Researcher: The target is a bacterial molybdopterin adenylyltransferase, an enzyme of molybdenum cofactor synthesis. The site spans a strand, the helices on either side and nearby loops.

Target sequence: MQNMNKAAIITINDACALGQKEDTSGNLLINLLNNTGFEVISKIIISSDTEQIEKHLNIYSANENLSLIITIGGTGIGNKDYTPEITKKIIEKEVPGISELIRLKMAEDDANAFLTRIIAGIKNKILIINFPGRIKAVEKAFEAIKDILPNAISQIKA

Starting minibinder: SDEELEKEAEKLFDKLFRIASEYVEKIKKAFKSSGSKVYTGKPAFRPNKKDEELMDEYLEIKKQL

Structure prediction before any mutation:
């Protein structure tokens, strides 16, 4: 099985895209992924513009060398939060148990976890998972799913 | 050939999107030494107009595959 461990990160955050804030959540996720056996081969910061989100999801999901794409941000109930809708448009098959697992893990500390509209799915044999934007939520989301990722990717790539 | 197009697409992707190993190592080192997210790392990749044109070329090649 080829490229089972290669990942990409897309941060969706207007302030980060303008260079006004550092993407500390994205940097944490690079560290978390690399420490668990993934190679983060690409990371990008983009605005919440829905055309930009769609363009970059299409670019990354067209790269068969990836096994995993994680988006960060744009998943709340605010007026600029469209990452789940664009992700839904892109994916071929939804994997709702992943998003359920993440919400349950986050809800251990904060019932507002159930306001996040994250989804997960498959495009071109690549697993795509939305993460919430705040750094503590990124940490919890990764903790929730890190142990099932190798098996999920193996089944997708089989 | 499809093999030549695939290699061209991979080269374009690497040119645009590959994180330098130096950047990854700096991030890992910062987390080991601080044990926290407090990190003033360099800005992440943000595409300029030329990069957007190369992205369009990449997608066009992938459509042919």
């Amino acid at each position: 099985m080829q490229n089972m461990n290669k990942a990409a990160i897309i941060t969706i955050n207007d302030a980060c895209a303008l260079g006004q804030k550092e993407d500390t959540s994205g940097n944490l996720l690079i560290n978390l992924l690399n420490n668990t056996g993934f190679e983060v081969i690409s990371k990008i910061i983009i605005s919440s513009d829905t055309e930009q989100i769609e363009k970059h999801l299409n670019i990354y999901s067209a790269n068969e060398n990836l096994s995993l794409i994680i988006t960060i941000g744009g998943t709340g109930i605010g007026n600029k939060d469209y990452t789940p809708e664009i992700t839904k448009k892109i994916i071929e098959k939804e994997v709702p148990g992943i998003s359920e697992l993440i919400r349950l893990k986050m809800a251990e500390d904060d019932a507002n976890a159930f306001l996040t509209r994250i989804i997960a799915g498959i495009k071109n044999k690549i697993l795509i998972i939305n993460f919430p934007g705040r750094i503590k939520a990124v940490e919890k989301a990764f903790e929730a799913i890190k142990d099932i990722l190798p098996n999920a990717i193996s089944q997708i790539k089989a | 050939s499809d093999e030549e197009l695939e290699k061209e697409a991979e080269k374009l992707f690497d040119k645009l999107f590959r994180i330098a190993s130096e950047y990854v190592e700096k991030i890992k080192k910062a987390f080991k030494s601080s044990g926290s997210k407090v990190y003033t790392g360099k800005p992440a990749f943000r595409p300029n107009k030329k990069d957007e044109e190369l992205m369009d070329e990449y997608l066009e090649i992938k459509k042919q595959l």

Modeller: All structures and binding outcomes here are predictions, with no measured affinities behind them. Each trial mutates the parent, the best binder so far.

Researcher: Take serine 21 to leucine, in the binder's first helix, where the serine has no steady target contact. Where does that stand?

Modeller: Behind the parent in predicted binding, with no reliable pose. The serine's contacts don't explain why.

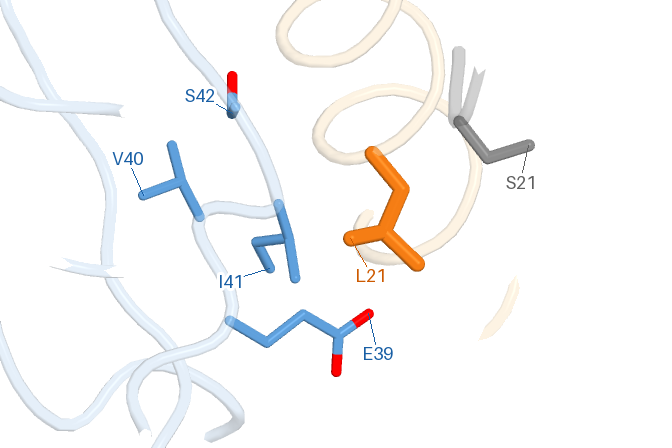
Serine 21 to leucine, overlaid on the parent's pose near target Glu39 to Ser42, with the old side chain gray, the new orange and target residues blue. Each close-up shows one of several predicted models, with close polar atoms joined by dashes; a bond that most other predictions lack is treated as absent in the text.

Researcher: Phenylalanine 13 to valine comes with tyrosine 58 to phenylalanine. The first touches target Ser42, Tyr60 and Asn63; the second, in the second helix, touches target Ile59. Is the hold reduced?

Modeller: Yes, the predicted hold is reduced, and placement is uncertain. Losing either the ring or the hydroxyl could be responsible.

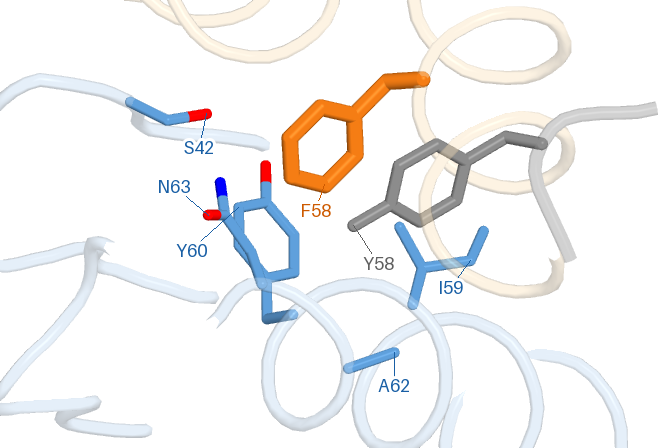
Tyrosine 58 to phenylalanine, overlaid near target Ile59, Tyr60 and Ala62.

Researcher: How would phenylalanine 17 to arginine change the interaction? The ring lies against target Ile44, Ile59 and Tyr60, and its backbone hydrogen-bonds to Ser42.

Modeller: It is predicted to weaken it, leaving no dependable pose. A charge probably suits that hydrophobic patch poorly.

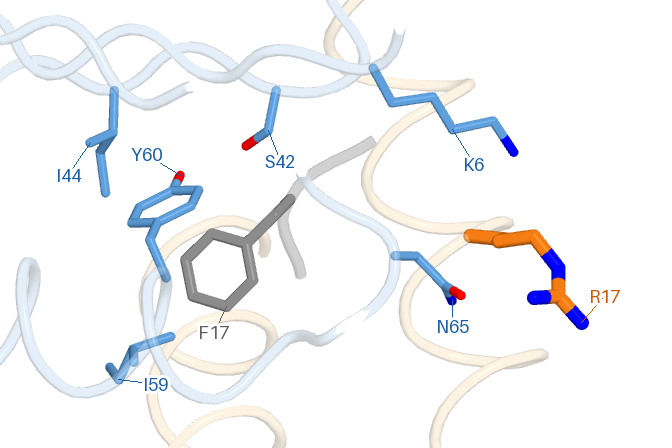
Phenylalanine 17 to arginine, overlaid near target Ile44, Ile59 and Tyr60.

Researcher: Where does phenylalanine 31 to leucine, with leucine 59 to alanine, stand? Phe31 meets target Asn27, Leu28 and Asn31; Leu59 meets target Asn58 and Ile59.

Modeller: Behind the parent, as modelled, without a convincing pose. Both side chains shrink, so either might lose packing.

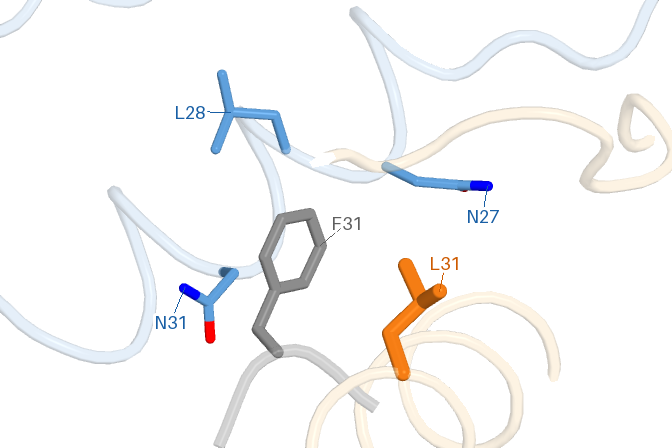
Phenylalanine 31 to leucine, overlaid near target Asn27, Leu28 and Asn31.

Researcher: Does phenylalanine 17 to leucine, on the target's Ile44, Ile59 and Tyr60 patch, reduce the hold?

Modeller: Yes, the computed hold drops and the pose is unresolved. Arginine also lost, suggesting that the ring's size and shape matter beyond hydrophobicity.

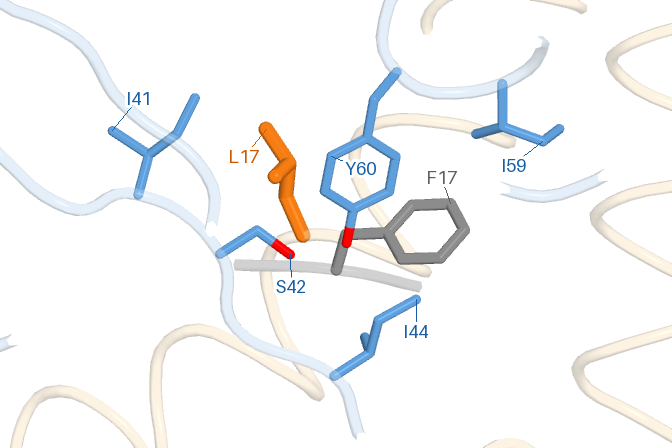
Phenylalanine 17 to leucine, near target Ile44, Ile59 and Tyr60.

Researcher: How would phenylalanine 31 to methionine affect things, where the ring meets target Asn27, Leu28 and Asn31?

Modeller: It is predicted to strengthen the interaction, and becomes the parent. Met31 keeps target Leu28 and Asn31, and binder Tyr58 gains a hydrogen bond to the target's Ile59 backbone. A flexible chain may fit this helix surface better.

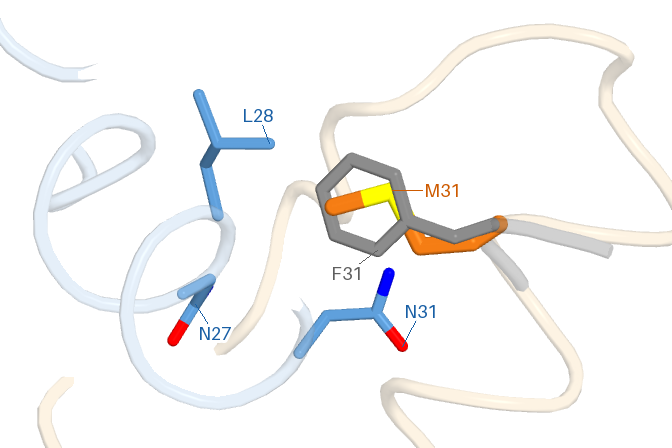
Phenylalanine 31 to methionine, beside target Asn27, Leu28 and Asn31.

Researcher: Second-helix Glu52 forms a salt bridge with target Lys55. Where does glutamate 52 to leucine stand?

Modeller: Far behind in predicted binding, with no trustworthy pose. Leucine cannot pair with the lysine, which likely removes an anchor.

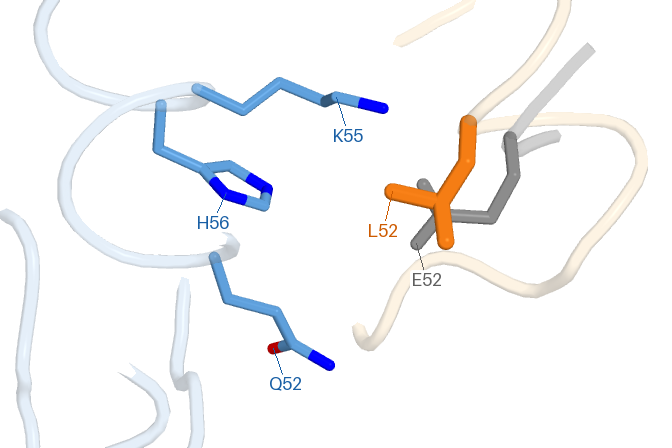
Glutamate 52 to leucine, near target Gln52, Lys55 and His56.

Researcher: First-helix Leu16 makes no lasting target contact. Does leucine 16 to phenylalanine reduce the hold?

Modeller: No, the predicted hold becomes far firmer, and this is the new parent. The pose shifts, and Phe16 settles on target Ile44, Ile59 and Tyr60. Binder Phe17 loses its backbone bond but reaches target Asn63, while binder Phe13 trades target Tyr60 for Ala62. The added ring probably covers the hydrophobic patch more fully.

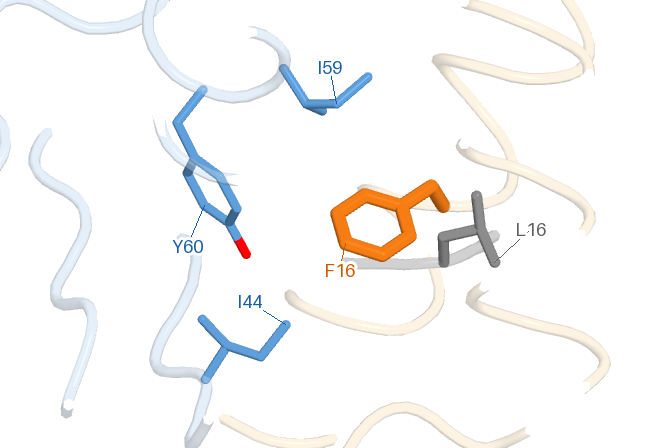
Leucine 16 to phenylalanine, with target Ile44, Ile59 and Tyr60.

Researcher: How would arginine 18 to lysine, with methionine 55 to valine, change binding? First-helix Arg18 now has no steady partner; second-helix Met55 touches target Lys55, His56 and Ile59.

Modeller: The pair is predicted to weaken it greatly, and no clear pose emerges. Valine has less reach, but neither mutation is isolated.

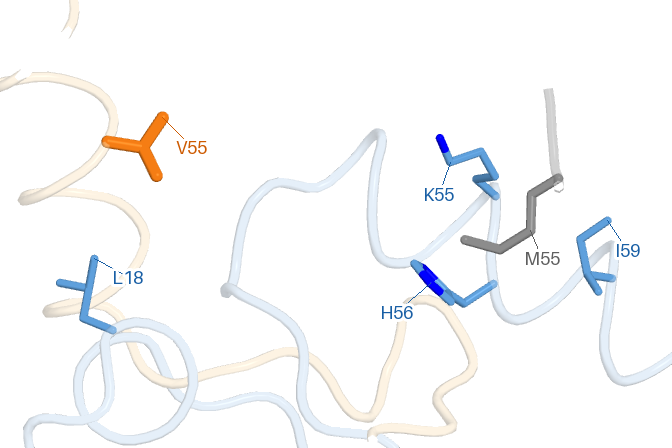
Methionine 55 to valine, overlaid near target Lys55, His56 and Ile59.

Researcher: First-helix Lys28 rests on target Ile30. Where does lysine 28 to phenylalanine stand?

Modeller: About level in predicted binding, so the parent stays. The ring adds target Asn34, but binder Met31 loses target Ile30, perhaps cancelling the gain.

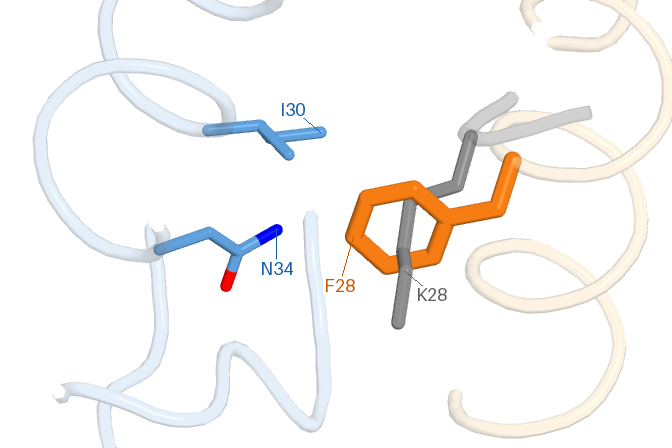
Lysine 28 to phenylalanine, beside target Ile30 and Asn34.

Researcher: Lys42, in the binder's loop, forms a salt bridge with target Glu22. Does lysine 42 to glutamate reduce the hold?

Modeller: Yes, the modelled hold falls sharply. Glu42 finds no steady partner, and despite new loop contacts, binder Phe16, Lys28 and Met31 lose some packing. Repulsion from target Glu22 is a plausible cause.

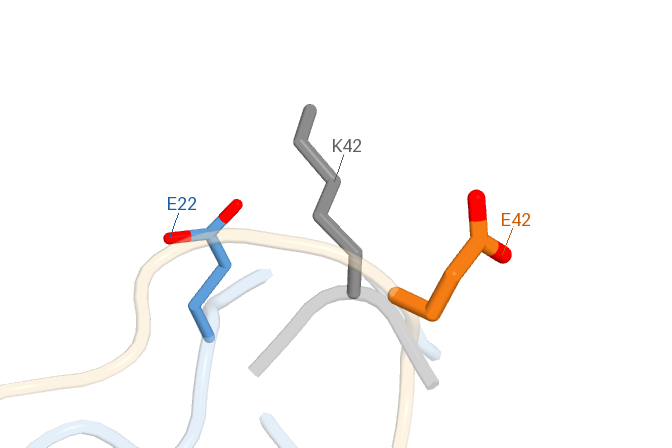
Lysine 42 to glutamate, with target Glu22.

Researcher: How would glutamate 10 to glutamine, with valine 38 to serine, affect the interaction? First-helix Glu10 has no steady contact, and loop Val38 only grazes target Thr24 and Ile135.

Modeller: They are expected to weaken it greatly, leaving placement uncertain. Such sparse contacts don't explain it.

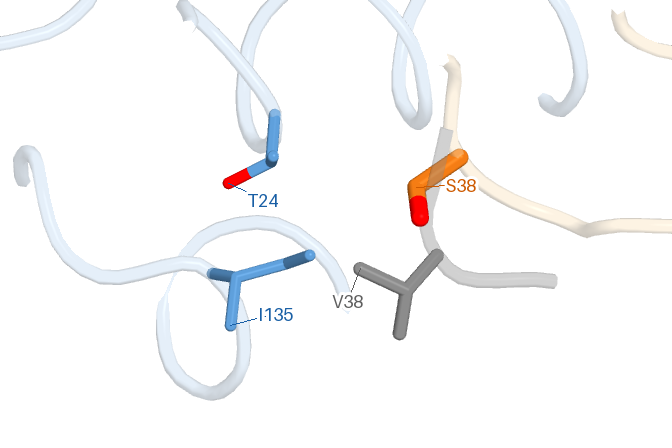
Valine 38 to serine, near target Thr24 and Ile135.

Researcher: Loop Arg46 hydrogen-bonds to the target's Cys16 backbone and lies against Ala17 and Ile45. Where does arginine 46 to glutamate stand?

Modeller: Far behind, by prediction, with no reliable pose. Glutamate is shorter and cannot donate that side-chain bond, which probably unmoors the loop.

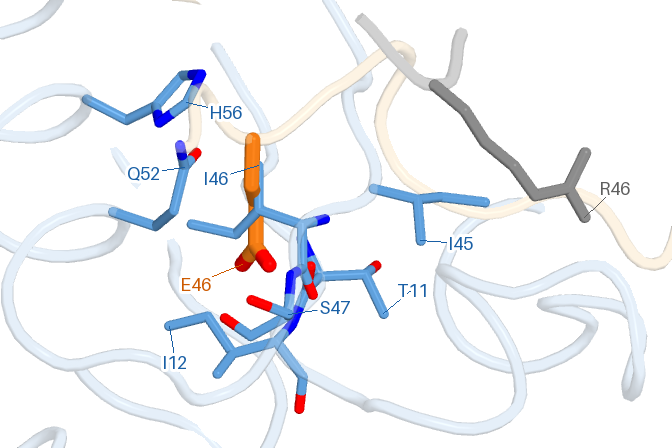
Arginine 46 to glutamate, overlaid near target Ile45, Ile46 and Ser47.

Researcher: Ser21 now shares a backbone hydrogen bond with target Ile41. Does serine 21 to lysine reduce the hold?

Modeller: Yes, the predicted hold is much reduced and the pose unresolved. As with leucine, a larger side chain may crowd this close approach.

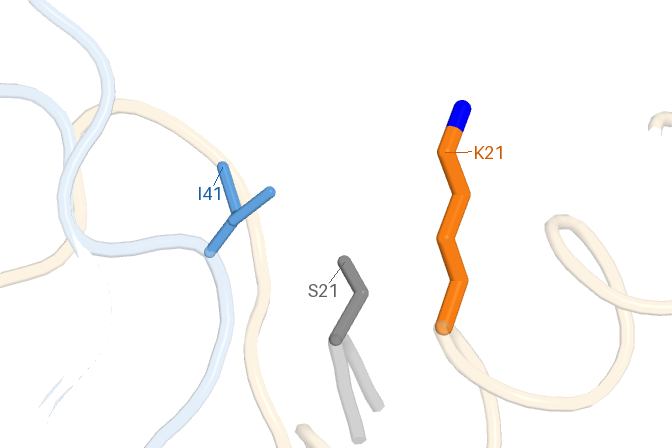
Serine 21 to lysine, overlaid near target Ile41.

Researcher: First-helix Ile27 touches target Ile30. How would isoleucine 27 to phenylalanine change binding?

Modeller: It likely wouldn't, in the prediction, so the parent stays. The ring adds target Asn27 and the loop gains contacts, but binder Lys28 and Met31 lose some, apparently an even trade.

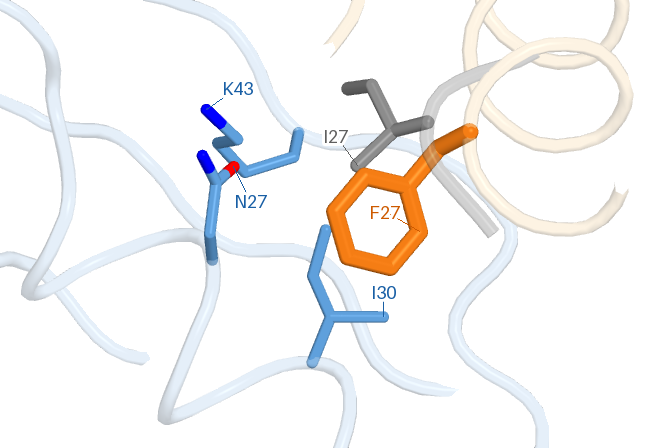
Isoleucine 27 to phenylalanine, near target Asn27, Ile30 and Lys43.

Researcher: Where does lysine 50 to glutamate, with methionine 55 to valine, stand? Second-helix Lys50 has no steady partner; Met55 touches target Lys55, His56 and Ile59.

Modeller: Ahead in predicted binding, and it becomes the parent. Glu50 has no steady contact either, and Val55 keeps target Lys55 and Ile59. Binder Phe13 gains target Ile59, and binder Lys28 bonds to the target's Val40 backbone. Neither mutation can take sole credit, though valine is evidently tolerable in this pairing.

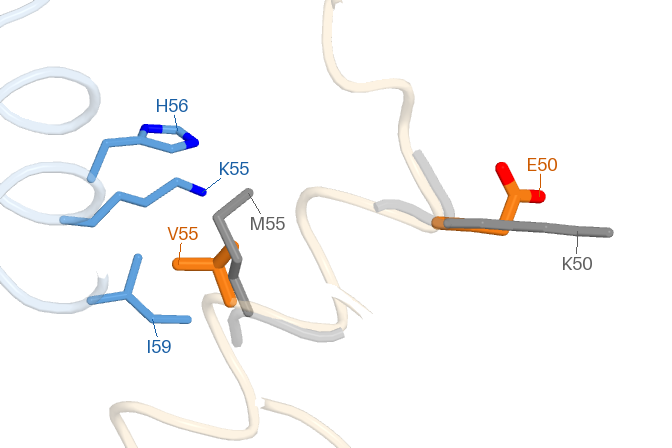
Methionine 55 to valine and lysine 50 to glutamate, with target Lys55, His56 and Ile59.

Researcher: Does serine 21 to leucine, with serine 33 to glutamate, reduce the hold? Ser21 now just brushes target Ile41; first-helix Ser33 has no steady contact.

Modeller: Yes, the computed hold drops steeply, with no dependable pose. This fits crowding at position 21, though Glu33 may contribute.

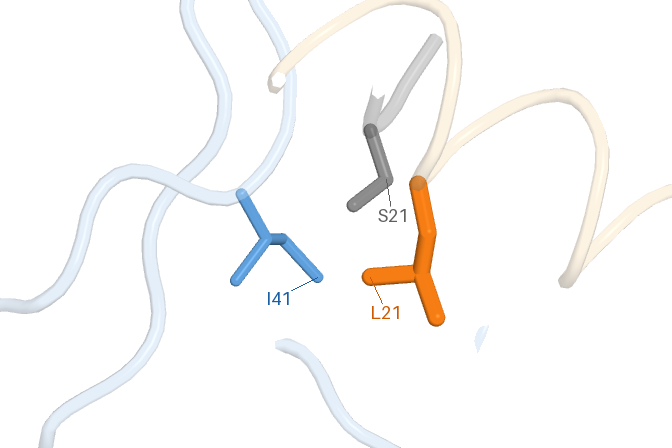
Serine 21 to leucine, overlaid near target Ile41.

Researcher: Which design is best overall?

Modeller: The one carrying Phe16, Met31, Glu50 and Val55. Its predicted binding is far better than the start's, and its interface is confidently modelled.

Final sequence: SDEELEKEAEKLFDKFFRIASEYVEKIKKAMKSSGSKVYTGKPAFRPNKEDEELVDEYLEIKKQL

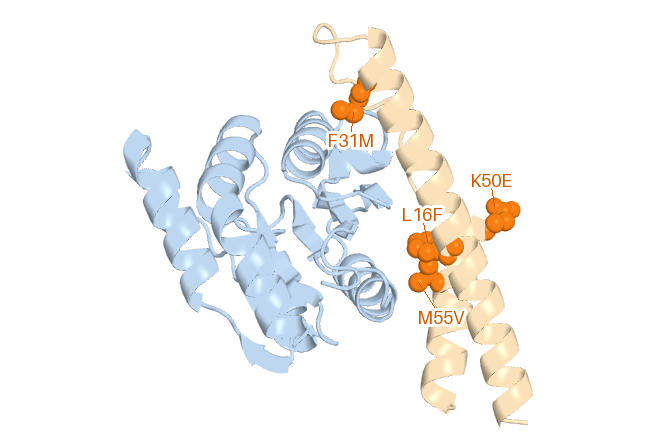
The final complex, target pale blue and binder pale orange, with side chains that differ from the start as orange spheres.

Researcher: What does this target want from a binder?

Modeller: The predictions favor aromatic rings at binder positions 16 and 17, alongside Phe13, covering the target's patch around Ile44, Ile59 and Tyr60. They favor methionine at 31 against the target's Asn27 and Asn31 helix, an acid at 52 for target Lys55, and arginine at 46 for the target's Cys16 backbone. Lysine is preferred at 42, although its salt bridge is not a steady feature of the final model.

They disfavor enlarging binder Ser21, replacing Phe17 with leucine or arginine, neutralizing position 52 with leucine, and putting glutamate at 42 or 46. Extra rings at binder positions 27 and 28 bring no predicted gain.